Designing a minibinder against a Methylobacterium cupin domain protein

Target sequence: MASHVHHGPGPDAIIGGMRITYLARSDETADGLGIYRVDMDPHAPGAGLHRHARLTETFAVEAGRLALRVDGADHDLGPGDFALIPPGVAHAFANRGDRPVRFTLSFAPALGREGFSRAWRGWPRKAASRIRPR

Starting binder, 71 residues: MERKELIKEIKKFLKSIFPGVRFKISETGNYLIIEFSSKLDRKDRGKLYFASYELQQALKDTFKLEIIFNF

Computed backbone of the complex, before any changes:
């Protein structure tokens, strides 16, 4: 495995109010590690509740404050704070504040989401609006 | 729309973008749980991640949605 130095401004992907830069990609680490930088706009929703069966995920907050739900508990992470999410543990995150948030995600083994840039065909908004409770 | 009709629409969406991927949708109260049981290669994991994000955004005001990835 060769050394890797990242020199680039990003972002490599944008979804909602999140900008994602792939600092260490799965094909650069033989699926052993993934590292992404995430920049979130104020009030941006993040990933909803989910869990991974076979990887560990970490959050390292660099700037702003990140709302993180882990294993049913809510946390407010600021610069220098860190969270490690073992396999099977449900989690979600968002920027609920008025300031931008930057954090670094890591995954071991790699998440491997870097190879798809055409995930645009989302659920139609009209179909979703028909499901509101009455 | 009844929950059964909603679940049917969710299944149609997932099948249209993931032909051949196995998944199970369960419900408990106002939770929907979508569990993916097929192994996905790296090329398809990004697609699943973005589809899951879109689904969660579309349903955020109606259901609590939990997604279980096989990776």
């Amino acid at each position: 495995m060769a050394s890797h130095v990242h020199h680039g401004p990003g972002p490599d992907a944008i979804i909602g109010g999140m900008r994602i830069t792939y600092l260490a990609r799965s094909d650069e680490t033989a699926d052993g590690l993934g590292i992404y930088r995430v920049d979130m706009d104020p009030h941006a929703p993040g990933a909803g509740l989910h869990r991974h069966a076979r990887l560990t995920e970490t959050f390292a907050v660099e700037a702003g404050r990140l709302a993180l739900r882990v294993d049913g508990a809510d946390h407010d992470l600021g610069p220098g704070d860190f969270a490690l999410i073992p396999p099977g543990v449900a989690h979600a995150f968002a920027n609920r504040g008025d300031r931008p948030v930057r954090f670094t995600l890591s995954f071991a083994p790699a998440l491997g989401r870097e190879g798809f840039s055409r995930a645009w065909r989302g659920w139609p908004r009209k179909a979703a609006s028909r499901i509101r409770p009455r | 729309m009844e929950r059964k009709e909603l679940i049917k629409e969710i299944k149609k969406f997932l099948k249209s973008i993931f032909p051949g991927v196995r998944f199970k949708i369960s419900e408990t109260g106002n939770y929907l749980i979508i569990e993916f049981s097929s192994k996905l290669d790296r090329k398809d994991r990004g697609k699943l991640y973005f589809a899951s994000y879109e689904l969660q955004q579309a349903l955020k005001d109606t259901f609590k949605l939990e997604i279980i990835f096989n990776f």

The site has two main parts. The binder's third strand pairs with the target backbone from L49 to A53, while its two helices cover a largely hydrophobic patch that includes target I15, F116, W123 and I131. All structures and binding outcomes here come from computational prediction, not measurement.

Step 1. The R45L+K47I+T62L variant is predicted to lose affinity. L45 settles against target L111 and R113, I47 extends the lysine's contact with target F116 to W120 and W123, and L62 finds target I131. But the binder shifts, pulling its Y53 off target I15 and M18, which may cancel the added hydrophobic packing.

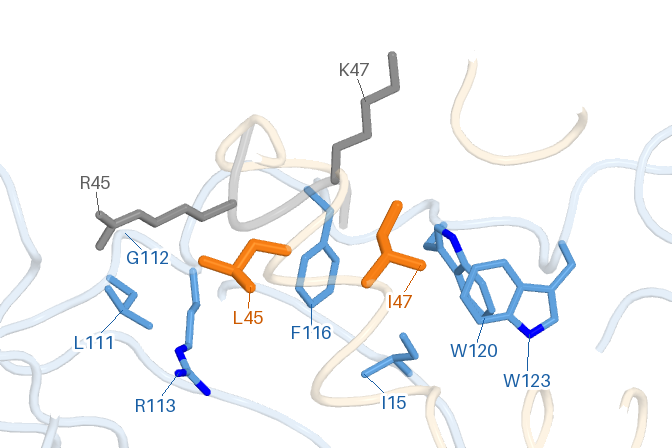
R45L and K47I near target L111, R113, F116 and W120, with old side chains gray, new ones orange and target residues blue. Only one of the repeated predictions is pictured each time, with dashes for its possible hydrogen bonds; some don't hold up in repeat predictions, and the text doesn't count them.

Step 2. Note on E9D+E54Y+I68V: predicted binding stays about level. In helix 1, D9 trades packing on target W123 for a salt bridge to target R130. In helix 2, Y54 moves from target G122 to I15 and W120, while V68 still touches target R51. The starting binder remains the working design.

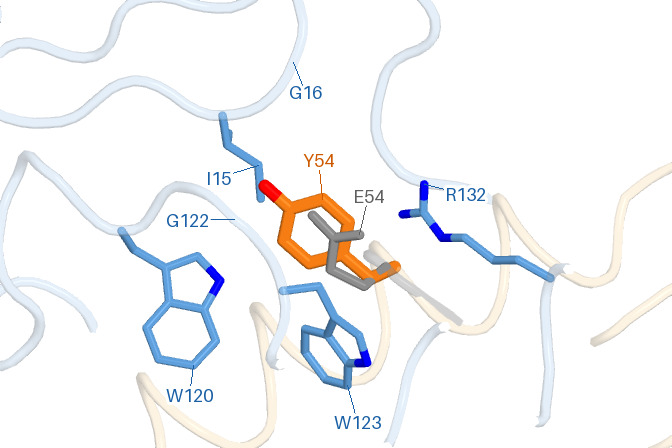
E54Y with target I15, W120, G122 and W123.

Step 3. With Y31L+L55Y+E66D, the modelled binder holds the target less firmly. Y55 adds target W120 to its W123 contact, but the shorter strand residues L31 and D66 both lose target L49, and the salt bridge to target R51 goes too. Reach probably matters along this edge.

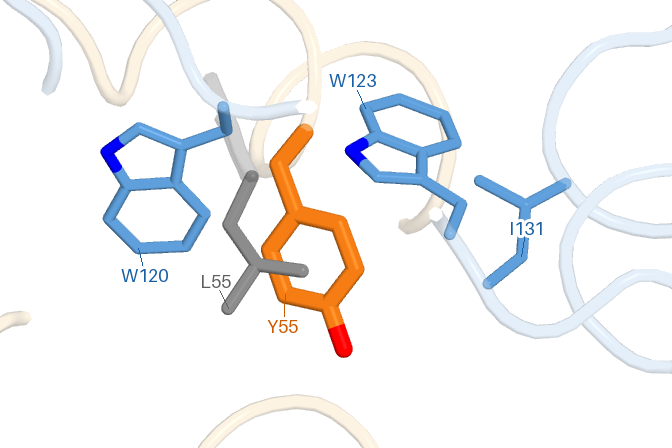
L55Y with target W120, W123 and I131.

Step 4. What S16E+A58R does, basically, is boost predicted binding. Position 16 in helix 1, previously without a steady partner, forms a salt bridge with target R130. In helix 2, R58 gives up alanine's contact with target W123 to lie along target I131 and hydrogen bond to its backbone. Either long side chain could be responsible, and both enter the working design.

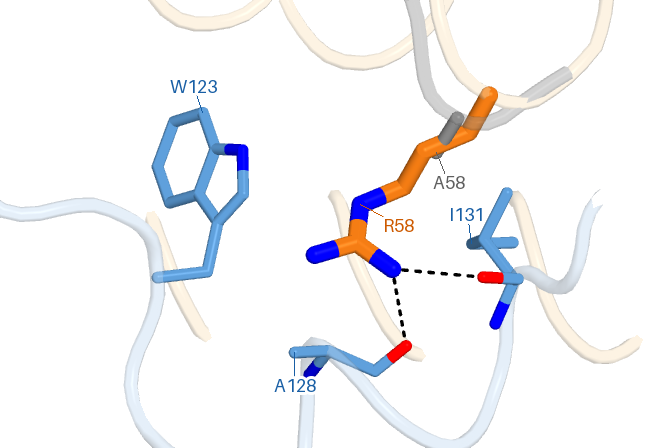
A58R with target W123, A128 and I131.

Step 5. E54V+D61N, built from the new working design, is predicted to be a much weaker binder. V54 loses the contact that glutamate now makes with target W123, and binder Y53 leaves target M18 and G46. Valine's branching close to the backbone may suit this helix poorly. Loop position 61 has no steady contact either way, but could still contribute.

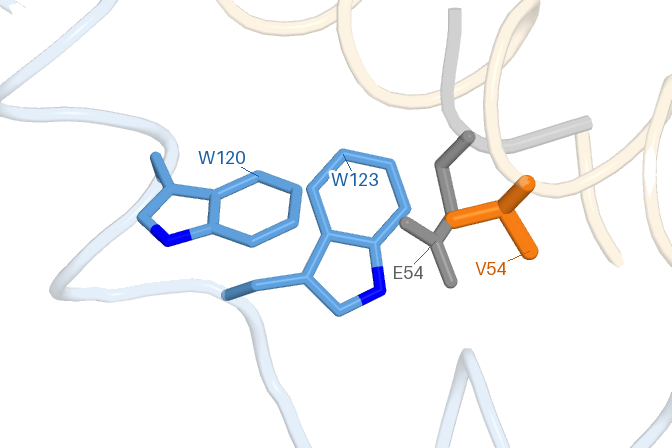
E54V with target W120 and W123.

Step 6. Incorporating K11Y+R58Q+F69Y sharply reduces predicted affinity. No reliable complex emerges, so only the old contacts offer clues: R58 held target I131, F69 lay against target H50 and H52, and K11 had no steady partner. Losing the arginine's reach is one possible cause.

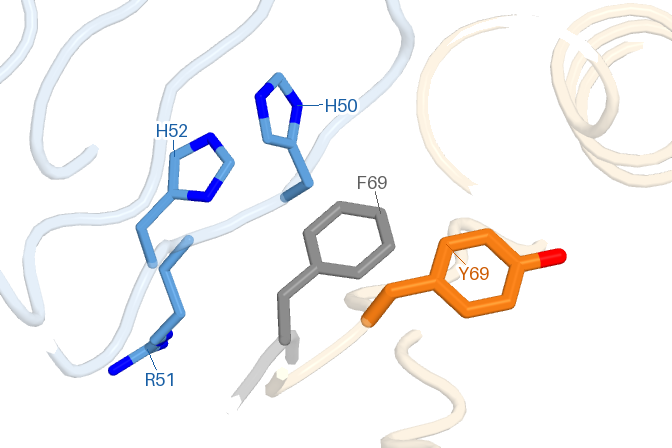
F69Y overlaid on the earlier design's pose, with target H50, R51 and H52.

Step 7. The E9D+A51Y variant is expected to lose a great deal of affinity. Where alanine in helix 2 touched only target W123, Y51 also meets I15, G16, W120 and G122. The binder shifts, and positions 9 and 16 both lose their salt bridges to target R130. Since E9D was tolerated in step 2, I suspect the bulky ring.

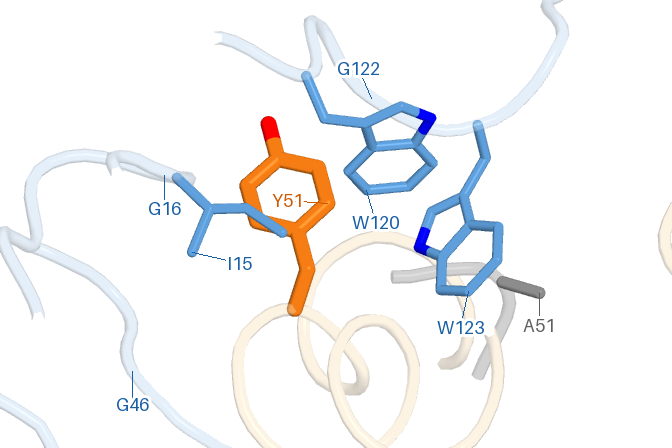
A51Y with target I15, G16, W120 and W123, the old binder overlaid on the new pose.

Step 8. Note on E9Q+F13L+Y53T: predicted binding drops steeply. Neutral Q9 loses the salt bridge to target R130, and L13 no longer reaches target W123. T53 exchanges packing on target I15 and M18 for backbone hydrogen bonds to target G46 and G48. The pose moves, and those polar contacts seem a poor substitute for hydrophobic ones.

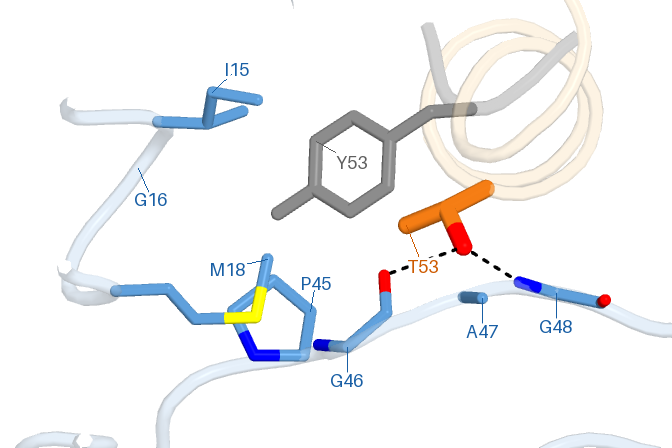
Y53T with target I15, M18, G46 and G48.

Step 9. With Y31K+E54V+R58Q, the predicted hold is far weaker, and the binder has no dependable placement. The replaced residues touched target L49, W123 and I131, respectively, so three separate supports change at once. E54V and R58Q have each accompanied a large loss before, though never alone.

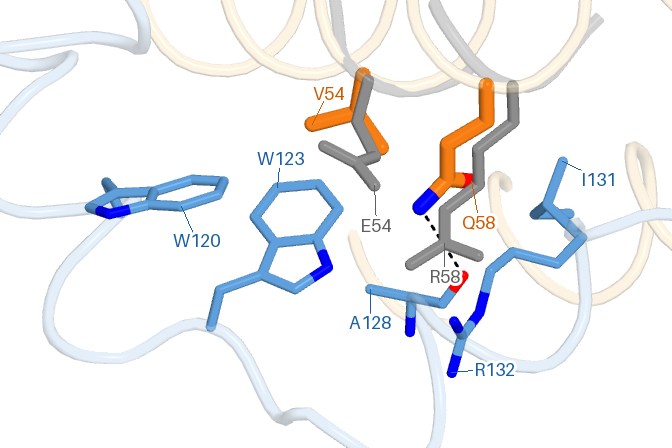
R58Q and E54V with target W120, W123 and I131.

Step 10. What E16W+G46E+E54P does is cut predicted binding drastically, leaving no trustworthy pose. W16 cannot keep the salt bridge to target R130, and E46 adds bulk where glycine only grazed target R113 and F116. Proline may also distort helix 2 where E54 met target W123.

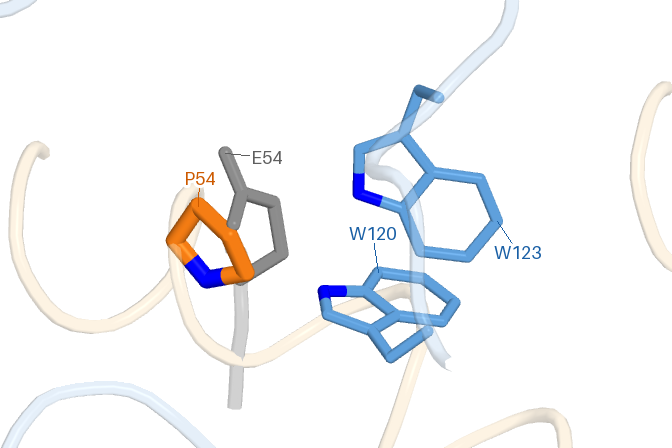
E54P overlaid on the earlier design's pose, with target W120 and W123.

Step 11. E66Y+I67V+F69Y, made from the working design, is the stronger binder in the prediction. In strand 3, Y66 replaces the salt bridge to target R51 with a hydrogen bond and spreads its packing across target L49, H50, R51 and A90. V67 and Y69 preserve the backbone pairing, with Y69 still against target H50 and H52. The broad ring at 66 is the likeliest contributor, and all three mutations carry forward.

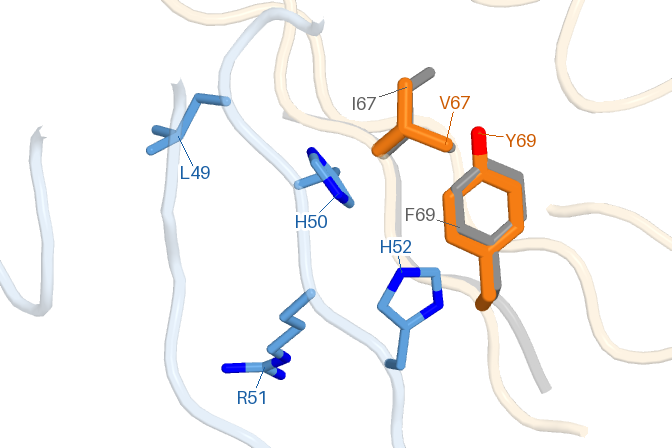
F69Y and I67V with target L49, H50, R51 and H52.

Step 12. Incorporating L6Y+A51I lowers predicted affinity. Y6 gains a hydrogen bond to the backbone of target R132, and I51 presses on target W120 and W123, where alanine made only a glancing contact. Meanwhile binder I17 loses target W123, and binder R45 loses its salt bridge to target D31. As in step 7, enlarging position 51 may disturb the surrounding fit.

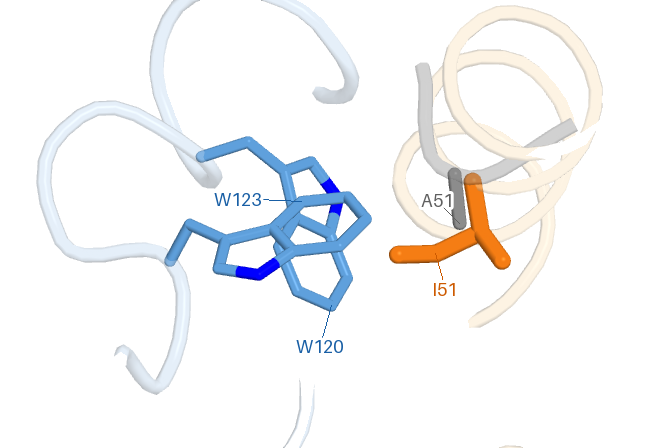
A51I with target W120 and W123.

Step 13. The E9Q+K39S variant is predicted to give up affinity. Q9 loses both packing and the salt bridge at target R130, while loop position 39 has no steady contact before or after. Removing the negative charge is the simplest reading, although binder R42 and R45 also lose contacts around target S26, D27 and D31.

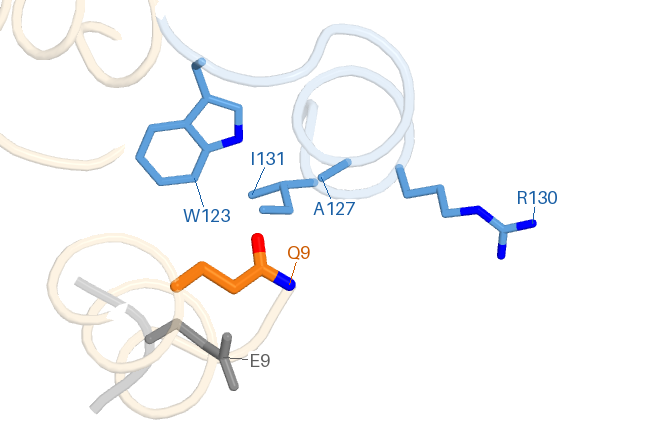
E9Q with target W123, A127, R130 and I131.

Step 14. Note on K47R+F50W: predicted binding falls a long way, and no convincing pose remains. Both original helix 2 residues rested on target F116 and W120, with F50 also touching target I15. Two larger side chains may overfill that shared space.

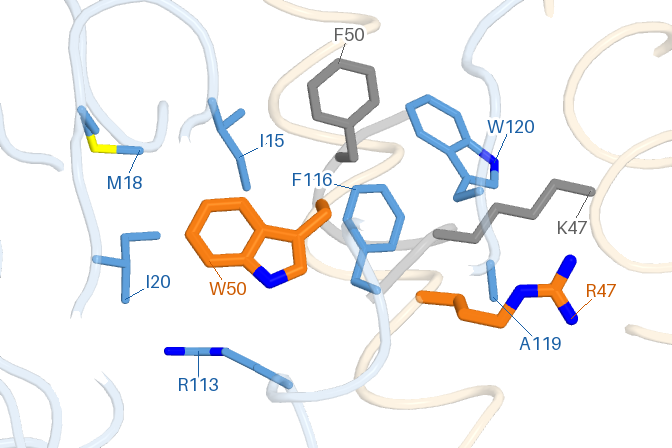
F50W and K47R with target I15, F116 and W120.

Step 15. With Y31F+E54Q+Q56Y, the computed grip is looser. F31 only brushes target L49, and Y56 still lies on target G48 but loses glutamine's hydrogen bond to its backbone. Q54 picks up target G122 and the W123 backbone, which apparently cannot compensate. Binder E16 also loses target R130.

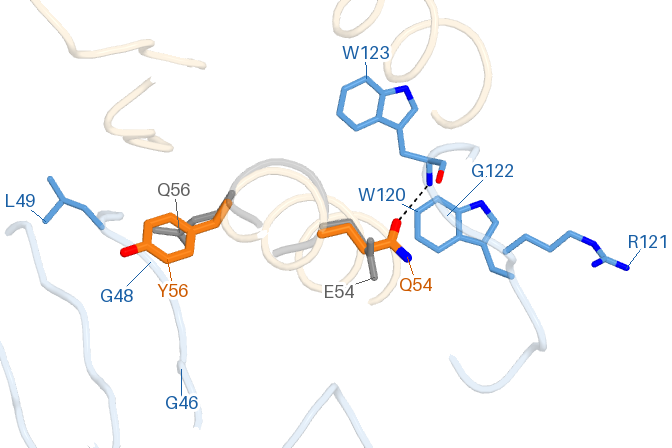
E54Q and Q56Y with target G48, G122 and W123.

Step 16. What E9L+Y69F does is greatly reduce predicted binding, with no credible complex. L9 removes the charge facing target R130, and F69 removes the hydroxyl from the ring beside target H50 and H52. Earlier working designs managed with F69, so I lean toward E9L as the cause, though old contacts hardly explain a loss this large.

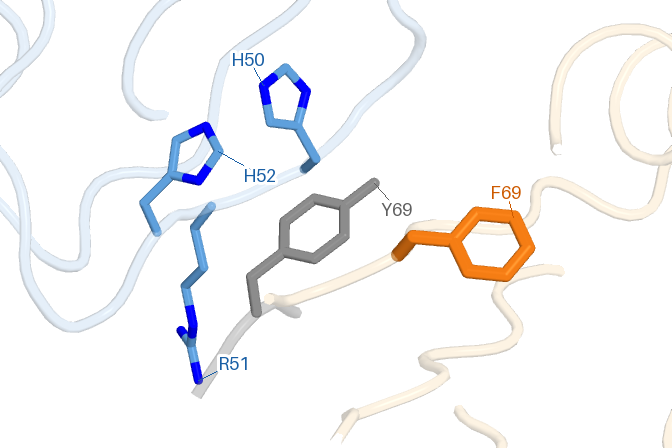
Y69F overlaid on the earlier design's pose, with target H50, R51 and H52.

Step 17. G46A+E54D, built from the working design, is predicted to be neither clearly stronger nor weaker. The new methyl at 46 nestles against target R113, G115 and F116, and D54 hydrogen bonds to target W123 where glutamate packed on it. Both fit, but neither is carried forward.

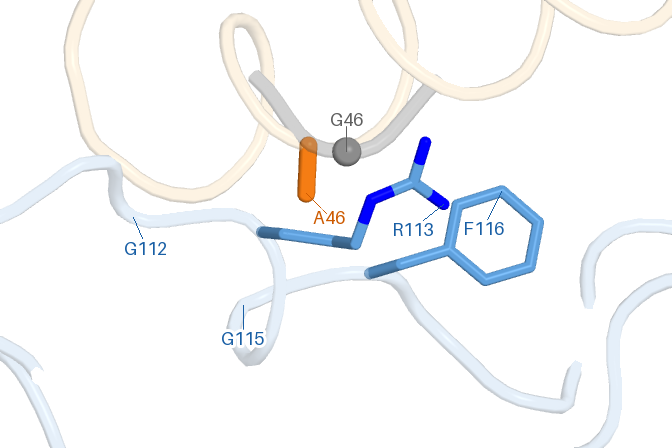
G46A with target G112, R113, G115 and F116.

Step 18. Incorporating K47P+Y53I+E54A raises predicted affinity, and all three helix 2 mutations are kept. P47 rests on target G115 in place of F116 and W120. I53 keeps target I15, swapping M18 and G46 for A47, and A54 moves from target W123 to W120. The binder shifts, bringing its R45 onto target L111 and breaking the salt bridge from its E16. Smaller nonpolar side chains plausibly let the helix seat better, but their effects cannot be separated.

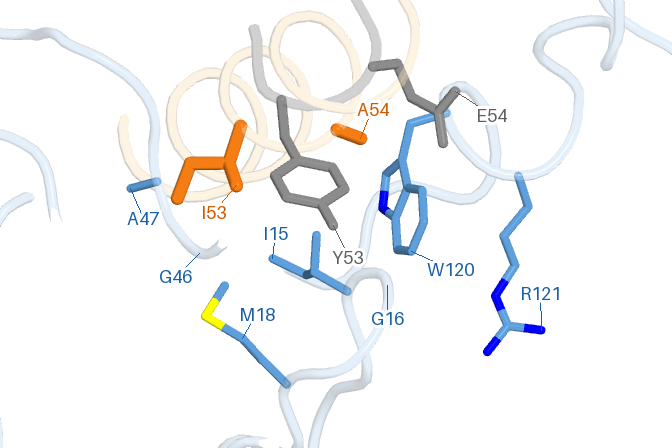
Y53I and E54A with target I15, A47 and W120.

The best design overall combines steps 4, 11 and 18. It has a confidently modelled interface and is predicted to bind far better than the start.

Final sequence: MERKELIKEIKKFLKEIFPGVRFKISETGNYLIIEFSSKLDRKDRGPLYFASIALQQRLKDTFKLYVIYNF

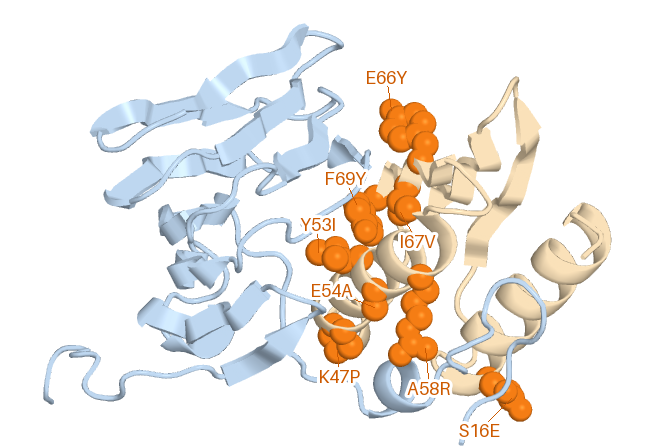
The whole final complex, with the target pale blue, the binder pale orange and side chains that differ from the start as orange spheres.

So what does this target want? The predictions favor a binder strand at 67 to 69 paired with target L49 to A53, with aromatic rings at 66 and 69 against the target histidines and Y31 against target L49. In helix 2 they favor aromatic Y49 and F50 over target L111 and I15, compact nonpolar residues at 47, 53 and 54, and Q56 bonded to the target backbone at G48 and L49. Binder F13, L55 and R58 gather around target W123, and R42 pairs with target D31.

The predictions argue against enlarging 50 or 51, placing valine or proline at 54, and replacing R58 with glutamine. They also favor an acid at 9, although its salt bridge is absent from the final pose. All of this comes from combined mutations, so treat each preference as an inference.